Biochemist: The target is a bacterial STAS/SEC14 domain-containing protein: MGITYTFEQGFLWYRMSGHQNVEETRAGFEAAFQDPAFRPGLPVLIDARDTPGRRSASDLASLAAFFGAHRHVLGRRFALLISEKNPSPGKYSRVLVPQSDRYKVRFFVFYEPEAAIEWLTSPEATD

The starting nanobody, numbered sequentially along its chain, is: EVQLVESGGGVVQPGGSLRLSCVASRITISDNYMAWYRQTPGNQRDWLATILPNGNSFYADSVKGRFTVSRDNAKNTVYLQMNSLRPEDTALYYCRDHYDGYWGQGTLVTVSS

Co-folded model of the target and the binder:
């Protein structure tokens, strides 16, 4: 149970399982920053498929604030990967995606890892 | 209730083209991101293409260069232009909204001589 991470070709993959409170969540994400293999500027895949999908709107906003505050350490693209069985998938998009302009980053929610990875590793298009 | 209605499927010969449409109701596609999937019997649905709210699109390797996703916001419609079709493209094609994760009913594409 918890948060683990791997450094992929061109992105950082966090894997979440079970339930975490806010402090456990922050500590789990911050662990990667201290790893000797960490490099700044990596886009991030947050794989939450093995979690219950019951985060409140407040918890999701806190997630956005955390990654937004670290956009100069991490990259500017953050993909949240959720289960097909998530009971409230629209809430994740409605809370996270609008935070993109607030923090000058991009948040998107995905169901398929291939789509998330393709987006994270493709060239950034201009707006 | 959100409804997604796919159309434009049919029978086409190898090398041919089709354009699929997905008309959405009760959501605004310009504020959402929409995706296309396909399914063959006995298999899971495979992701093909996604179009983001800003118009950027990206594709699975199996269809890159042959398929193009686009949208018409005035008609609340997403399109999949399929060129250079192959027999292995034969499948039931679905659109999906990422907002609530709803699926359309699917439209059948058959590529055969």
């Amino acid at each position: 149970m918890g948060i683990t991470y791997t450094f992929e070709q061109g992105f950082l993959w966090y894997r979440m399982s079970g339930h975490q409170n806010v402090e456990e969540t922050r500590a789990g994400f911050e662990a990667a920053f201290q790893d000797p293999a960490f490099r700044p500027g990596l886009p991030v895949l947050i794989d939450a498929r093995d979690t219950p999908g019951r985060r409140s709107a407040s918890d999701l906003a806190s997630l956005a604030a955390f990654f937004g505050a670290h956009r100069h350490v991490l990259g500017r693209r953050f993909a949240l990967l959720i289960s097909e069985k998530n009971p409230s998938p629209g809430k994740y998009s409605r809370v996270l995606v609008p935070q993109s302009d607030r923090y000058k980053v991009r948040f998107f929610v995905f169901y398929e890892p291939e789509a998330a990875i393709e987006w994270l590793t493709s060239p950034e298009a201009t707006d | 209730e959100v409804q997604l209605v796919e159309s434009g499927g049919g029978v086409v010969q190898p090398g041919g083209s089709l354009r699929l449409s997905c008309v959405a109701s009760r959501i605004t596609i310009s504020d959402n991101y929409m995706a296309w999937y396909r399914q063959t019997p006995g298999n899971q649905r495979d992701w093909l293409a996604t179009i983001l709210p800003n118009g950027n699109s990206f594709y699975a390797d199996s269809v890159k260069g042959r398929f193009t996703v686009s949208r018409d916001n005035a008609k609340n419609t997403v399109y999949l232009q399929m060129n250079s079709l192959r027999p292995e493209d034969t499948a039931l094609y679905y659109c999906r909204d990422h907002y609530d994760g709803y699926w359309g009913q699917g439209t059948l594409v058959t590529v055969s001589s």

Structural biologist: All structures and effects discussed here come from a prediction model, and real binding may differ.

Biochemist: Is Y33Q, in the nanobody's CDR1, predicted to improve binding?

Structural biologist: Yes, greatly, and it becomes the working design. Tyr33 hydrogen-bonds to the target's Ser93 and Val109 backbone and lies against Phe108 and Val109. Gln33 keeps only the backbone bond. Lost contacts don't explain a gain, but a slimmer, flexible side chain may fit this strand better than a ring.

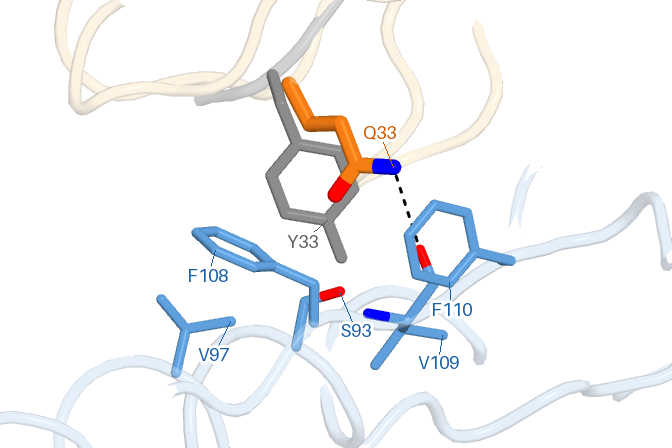
Y33Q near target Ser93, Phe108 and Val109, with the old side chain grey, the new one orange and target residues blue. In every panel, a dashed line is a polar contact in that particular model; only those that persist from model to model count as bonds in the text.

Biochemist: Does P53L+R96F, in CDR2 and CDR3, favour binding or disfavour it?

Structural biologist: It strongly disfavours it in the prediction, so we keep the working design. Pro53 rests on the target's Phe108, while Arg96 forms salt bridges with its Glu84 and Glu112 and leans on Tyr111. The variant cannot be placed reliably. Removing a positive charge between two carboxylates is a plausible cause, though the edits aren't separated.

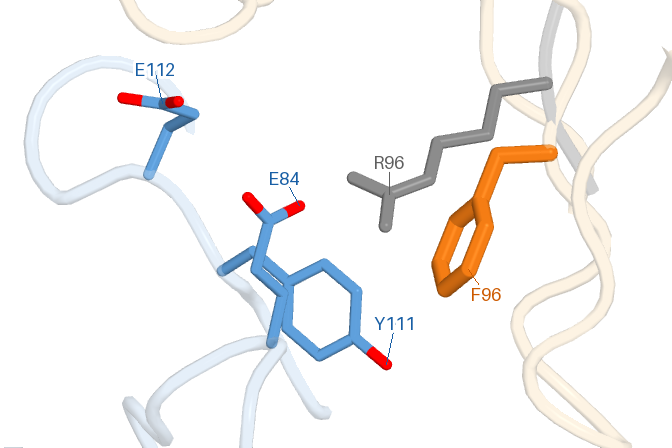
R96F beside target Glu84, Tyr111 and Glu112.

Biochemist: How would you classify F58K, in CDR2: affinity-enhancing, affinity-reducing or neutral?

Structural biologist: Strongly affinity-reducing, as modelled, and it is dropped. Phe58 sits against the target's Phe110, Ala115, Glu118 and Trp119. With lysine, no dependable binding arrangement emerges. This largely hydrophobic patch probably needs a nonpolar ring, despite the nearby glutamate.

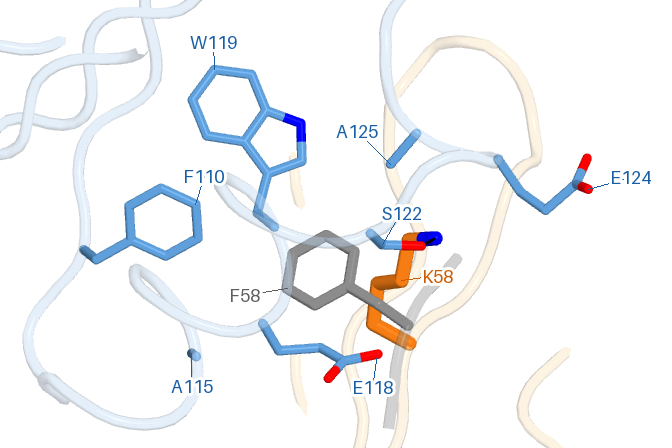
F58K beside target Phe110, Ala115, Glu118 and Trp119.

Biochemist: Should Q33F+D100I, in CDR1 and CDR3, improve binding?

Structural biologist: No, predicted binding is far worse, and neither edit stays. Gln33 bonds to the target's Val109 backbone and Asp100 pairs with its Arg94. The hydrophobic replacements can make neither side-chain interaction, and the variant's position becomes uncertain. Either loss could be responsible.

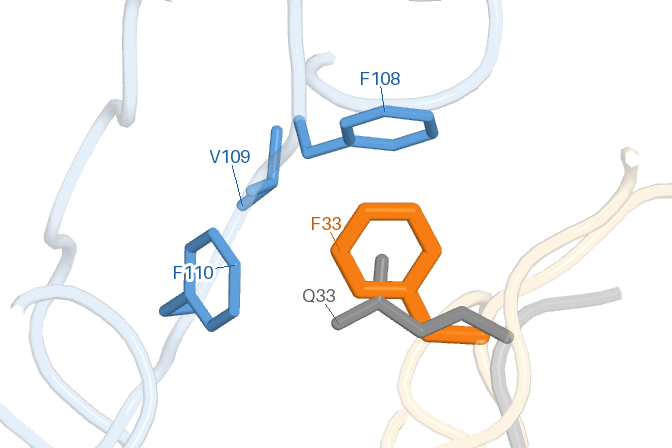
Q33F near target Phe108, Val109 and Phe110.

Biochemist: Does the model favour or disfavour Q33D+H98E, again in CDR1 and CDR3?

Structural biologist: It heavily disfavours the pair, which we discard. Gln33 and His98 hydrogen-bond to the target's Val109 and Tyr111, but the variant has no trustworthy placement. Aspartate is shorter than glutamine and lacks its hydrogen-bond donor, and both new charges might be repelled by the target's Glu112.

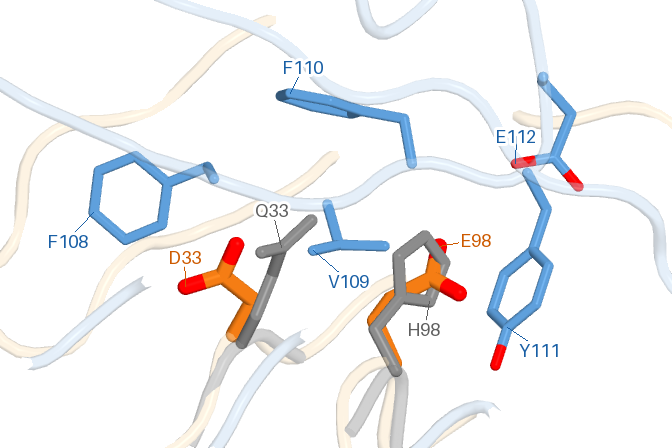
H98E and Q33D laid onto the earlier design's pose, near target Val109, Tyr111 and Glu112.

Biochemist: Which class fits N54T+G101S, in CDR2 and CDR3?

Structural biologist: Affinity-enhancing, by prediction, and this becomes the working design. Asn54 only grazes the target's Arg106, whereas Thr54 settles against Phe108. Gly101 brushes the target's Tyr111, and Ser101 also just reaches Pro89. Threonine's methyl group may suit the aromatic surface and serine may steady the loop, but neither can take sole credit.

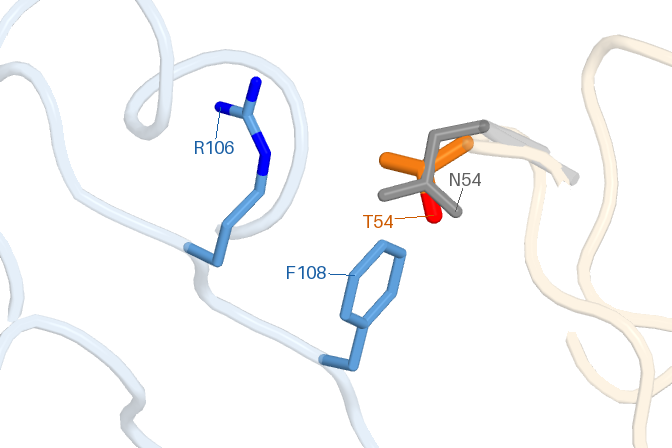
N54T beside target Arg106 and Phe108.

Biochemist: Is binding expected to improve with Q33Y+S101G, which restores two starting residues?

Structural biologist: No, it is expected to be much worse, so Gln33 and Ser101 stay. Tyr33 regains its contacts with the target's Ser93, Phe108 and Val109, while Thr54 loses Phe108 and Gly101 no longer reaches Pro89. The result echoes the earlier preference for glutamine, though glycine may contribute.

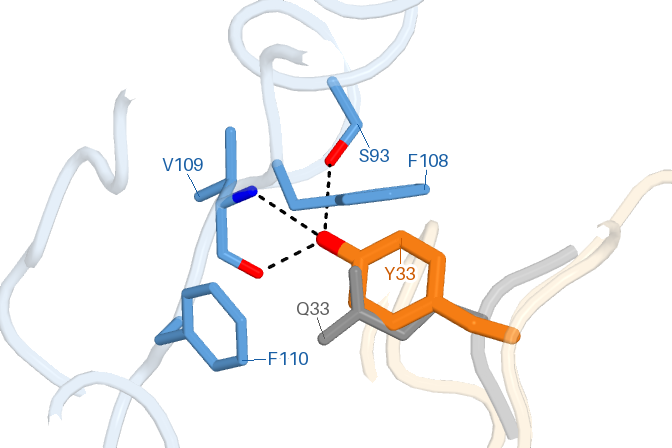
Q33Y near target Ser93, Phe108 and Val109.

Biochemist: Would D100L+S101E, both in CDR3, favour binding or disfavour it?

Structural biologist: It disfavours it, according to the model, and isn't kept. Leu100 hardly meets the target's Arg94, Asp100's salt-bridge partner. Glu101 does more than serine, contacting the target's Pro89 and Gly90 and hydrogen-bonding to Tyr111. The binder's Tyr99 trades a backbone bond with Gly90 for one with Arg94, and His98 loses its bond to Tyr111. The gains apparently don't repay the losses.

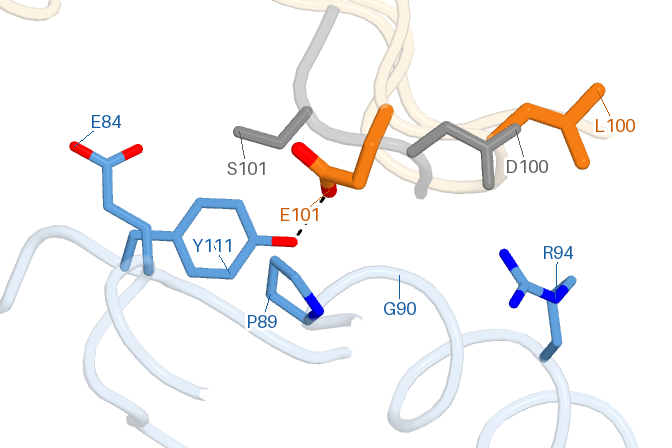
S101E and D100L near target Pro89, Gly90, Arg94 and Tyr111.

Biochemist: How does L52Q, in CDR2, classify for predicted affinity?

Structural biologist: About neutral, so Leu52 stays. Gln52 covers the target's Phe108 and Trp119 as leucine does, adding a hydrogen bond to Trp119. The binder's Gln33 gains contact with Phe108 and Phe110, but Thr54 shifts from Phe108 to Arg106 and Tyr99 loses its Gly90 bond. The new bond may merely offset the cost of burying an amide.

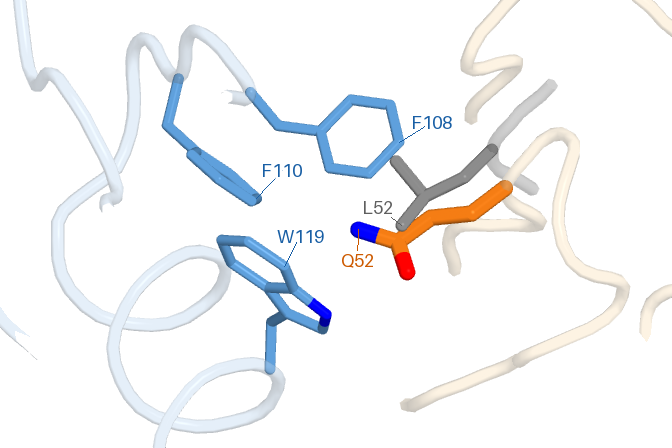
L52Q beside target Phe108, Phe110 and Trp119.

Biochemist: Does R96Y+S101E, within CDR3, improve binding?

Structural biologist: No, the prediction is far worse, and we set it aside. Tyrosine cannot replace Arg96's salt bridges to the target's Glu84 and Glu112, and Glu101 adds negative charge near Tyr111. The model finds no convincing complex. Both candidates lacking Arg96 behave this way, which suggests its charge matters, although each carries another edit.

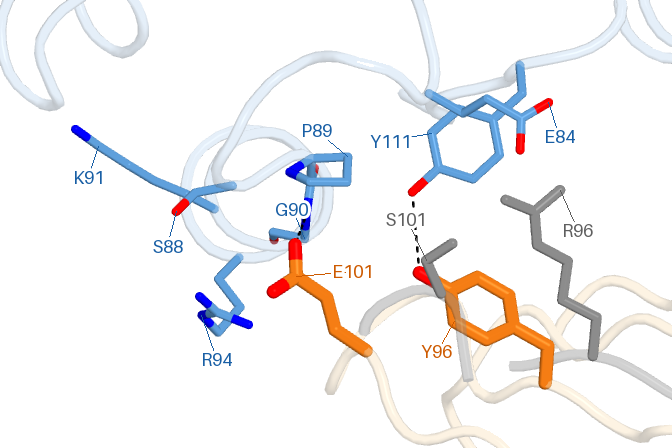
S101E and R96Y near target Glu84, Pro89, Arg94 and Tyr111.

Biochemist: Is P53I, in CDR2, computed to favour binding or disfavour it?

Structural biologist: Neither, it seems, and we retain Pro53. Isoleucine takes over proline's contact with the target's Phe108, while the neighbouring Thr54 loses its own. Tolerance of this aliphatic side chain hints that R96F was the costlier half of P53L+R96F, though leucine isn't isoleucine.

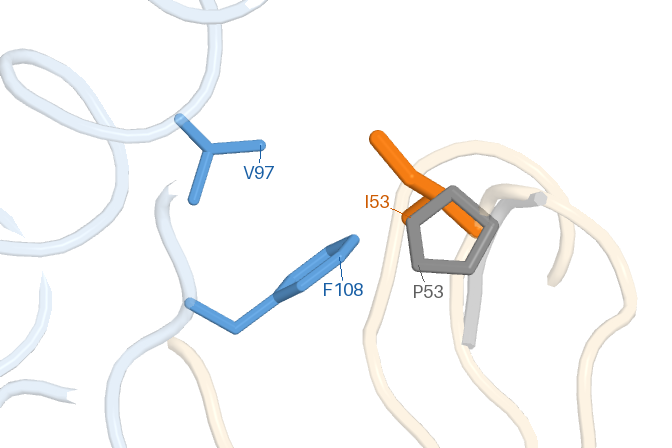
P53I near target Val97 and Phe108.

Biochemist: Where would you class L52W+Y99R, in CDR2 and CDR3?

Structural biologist: Sharply affinity-reducing in the model, so it is dropped. Leu52 lies against the target's Phe108 and Trp119, and Tyr99 contacts its Ser93 and bonds backbone to backbone with Gly90. The variant's docking is too uncertain to interpret. Tryptophan may crowd the aromatic patch, or arginine may be repelled by the target's Arg94.

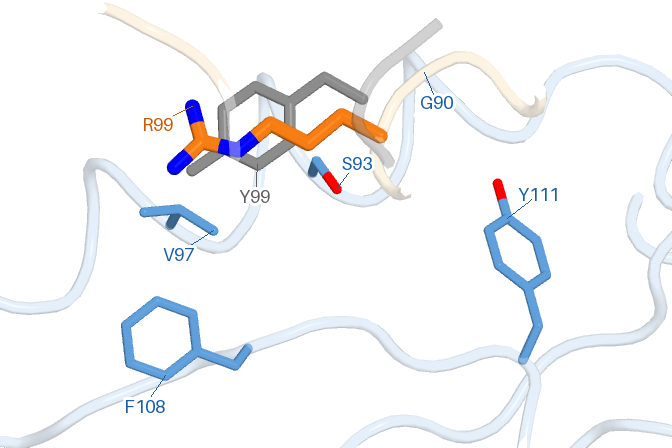
Y99R near target Gly90, Ser93 and Val97.

Biochemist: Should L52F+H98L, in the same loops, improve binding?

Structural biologist: No, modelled binding is worse, and the working design stands. Phe52 keeps the target's Phe108 and Trp119 as partners, and Leu98 still touches Tyr111 but lacks His98's backbone hydrogen bond there. Gln33 replaces Thr54 against Phe108, and Tyr99's backbone bond moves from Gly90 to Ser93. Extra bulk or the lost Tyr111 bond could explain the decline.

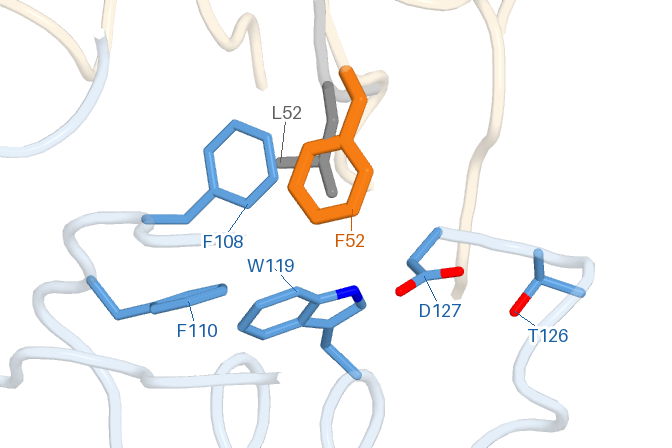
L52F beside target Phe108, Phe110 and Trp119.

Biochemist: Does Q33Y alone favour binding or disfavour it?

Structural biologist: It is predicted to disfavour it strongly, so Gln33 remains. Glutamine bonds to the target's Val109 backbone, whereas with tyrosine the nanobody now has no reliable placement. This isolates position 33: the ring is costly even with Ser101 present, perhaps because it crowds the strand.

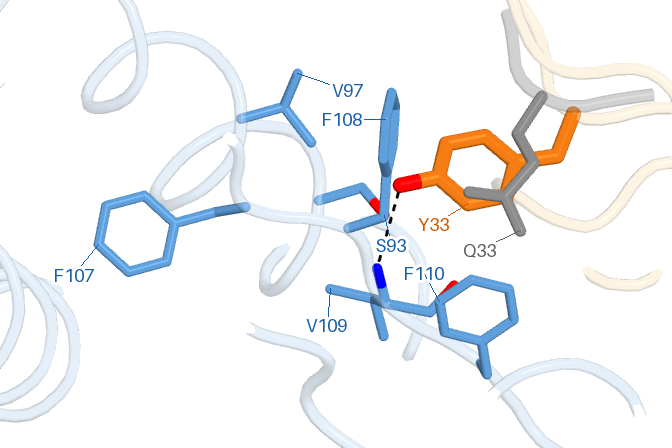
Q33Y near target Ser93, Phe108, Val109 and Phe110.

Biochemist: How would you classify N56H+F58Y, both in CDR2?

Structural biologist: Its computed affinity is greatly reduced, and neither edit is kept. Asn56 has no consistent partner, while His56 reaches the target's Glu124. Tyr58 keeps the target's Glu118 and Trp119 and gains Ser122, but loses Phe110 and Ala115. The hydroxyl may pull the ring from its hydrophobic seat, consistent with F58K, though histidine could share the blame.

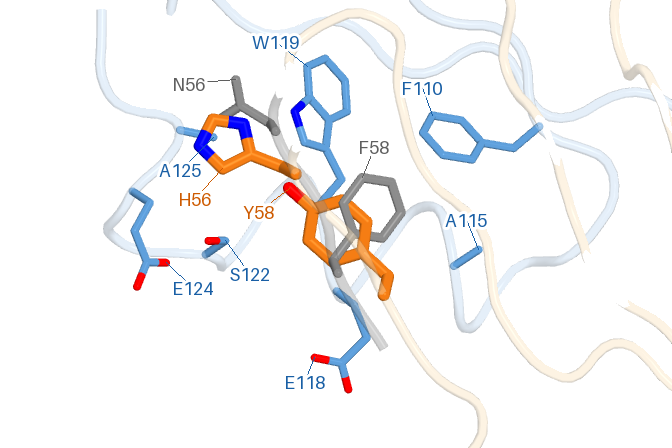
F58Y and N56H near target Phe110, Ala115, Trp119, Ser122 and Glu124.

Biochemist: Does H98N+D100E, in CDR3, improve binding?

Structural biologist: Yes, in the prediction, and it becomes the working design. Asn98 preserves histidine's packing and backbone bond with the target's Tyr111, and Glu100 preserves the salt bridge to Arg94. Ser101 now rests on the target's Pro89, Tyr99's backbone bond moves from Gly90 to Ser93, and Thr54 leaves Phe108. A smaller polar residue and a longer acid may seat the loop better, but their contributions can't be separated.

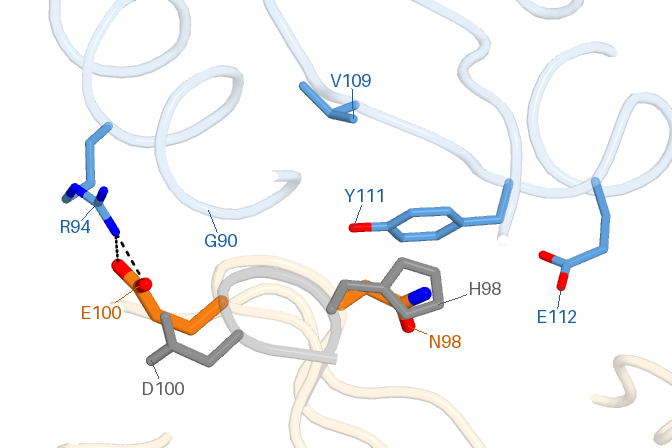
H98N and D100E near target Arg94, Tyr111 and Glu112.

Biochemist: Which design is best overall?

Structural biologist: The one carrying Y33Q+N54T+H98N+D100E+G101S, with a confidently modelled interface and far better predicted binding than the start: EVQLVESGGGVVQPGGSLRLSCVASRITISDNQMAWYRQTPGNQRDWLATILPTGNSFYADSVKGRFTVSRDNAKNTVYLQMNSLRPEDTALYYCRDNYESYWGQGTLVTVSS

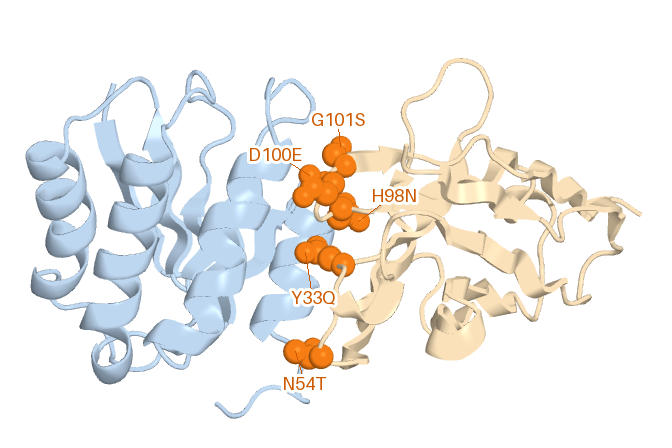
The final complex, with the target pale blue, the binder pale orange and side chains that differ from the start as orange spheres.

Biochemist: What does this target want from a binder?

Structural biologist: The predictions favour nonpolar cover for its Phe108, Phe110 and Trp119, supplied by the binder's Phe58, Leu52 and Pro53. Phenylalanine at 58 looks important, while 52 tolerates glutamine and 53 isoleucine. Along the target's Val109 to Tyr111 stretch, they favour neutral polar residues: Gln33, the clearest single gain, and Asn98.

They also favour matched charges, with the binder's Arg96 between the target's Glu84 and Glu112, and an acid at 100 facing Arg94. The binder's Tyr99 lies along the target's Ser93 to Val97 helix, with small polar Thr54 and Ser101 beside Arg106 and Pro89. Its framework residues Tyr37, Trp47 and Lys64, never varied, meet the acidic stretch from Glu112 to Glu118.

The predictions argue against tyrosine at 33 and lysine at 58. Less firmly, because those edits come in pairs, they argue against phenylalanine or aspartate at 33, large rings at 52, tyrosine at 58, glutamate or leucine at 98, and removing the charge at 96 or 100. Added contacts alone are a poor guide to what this surface prefers.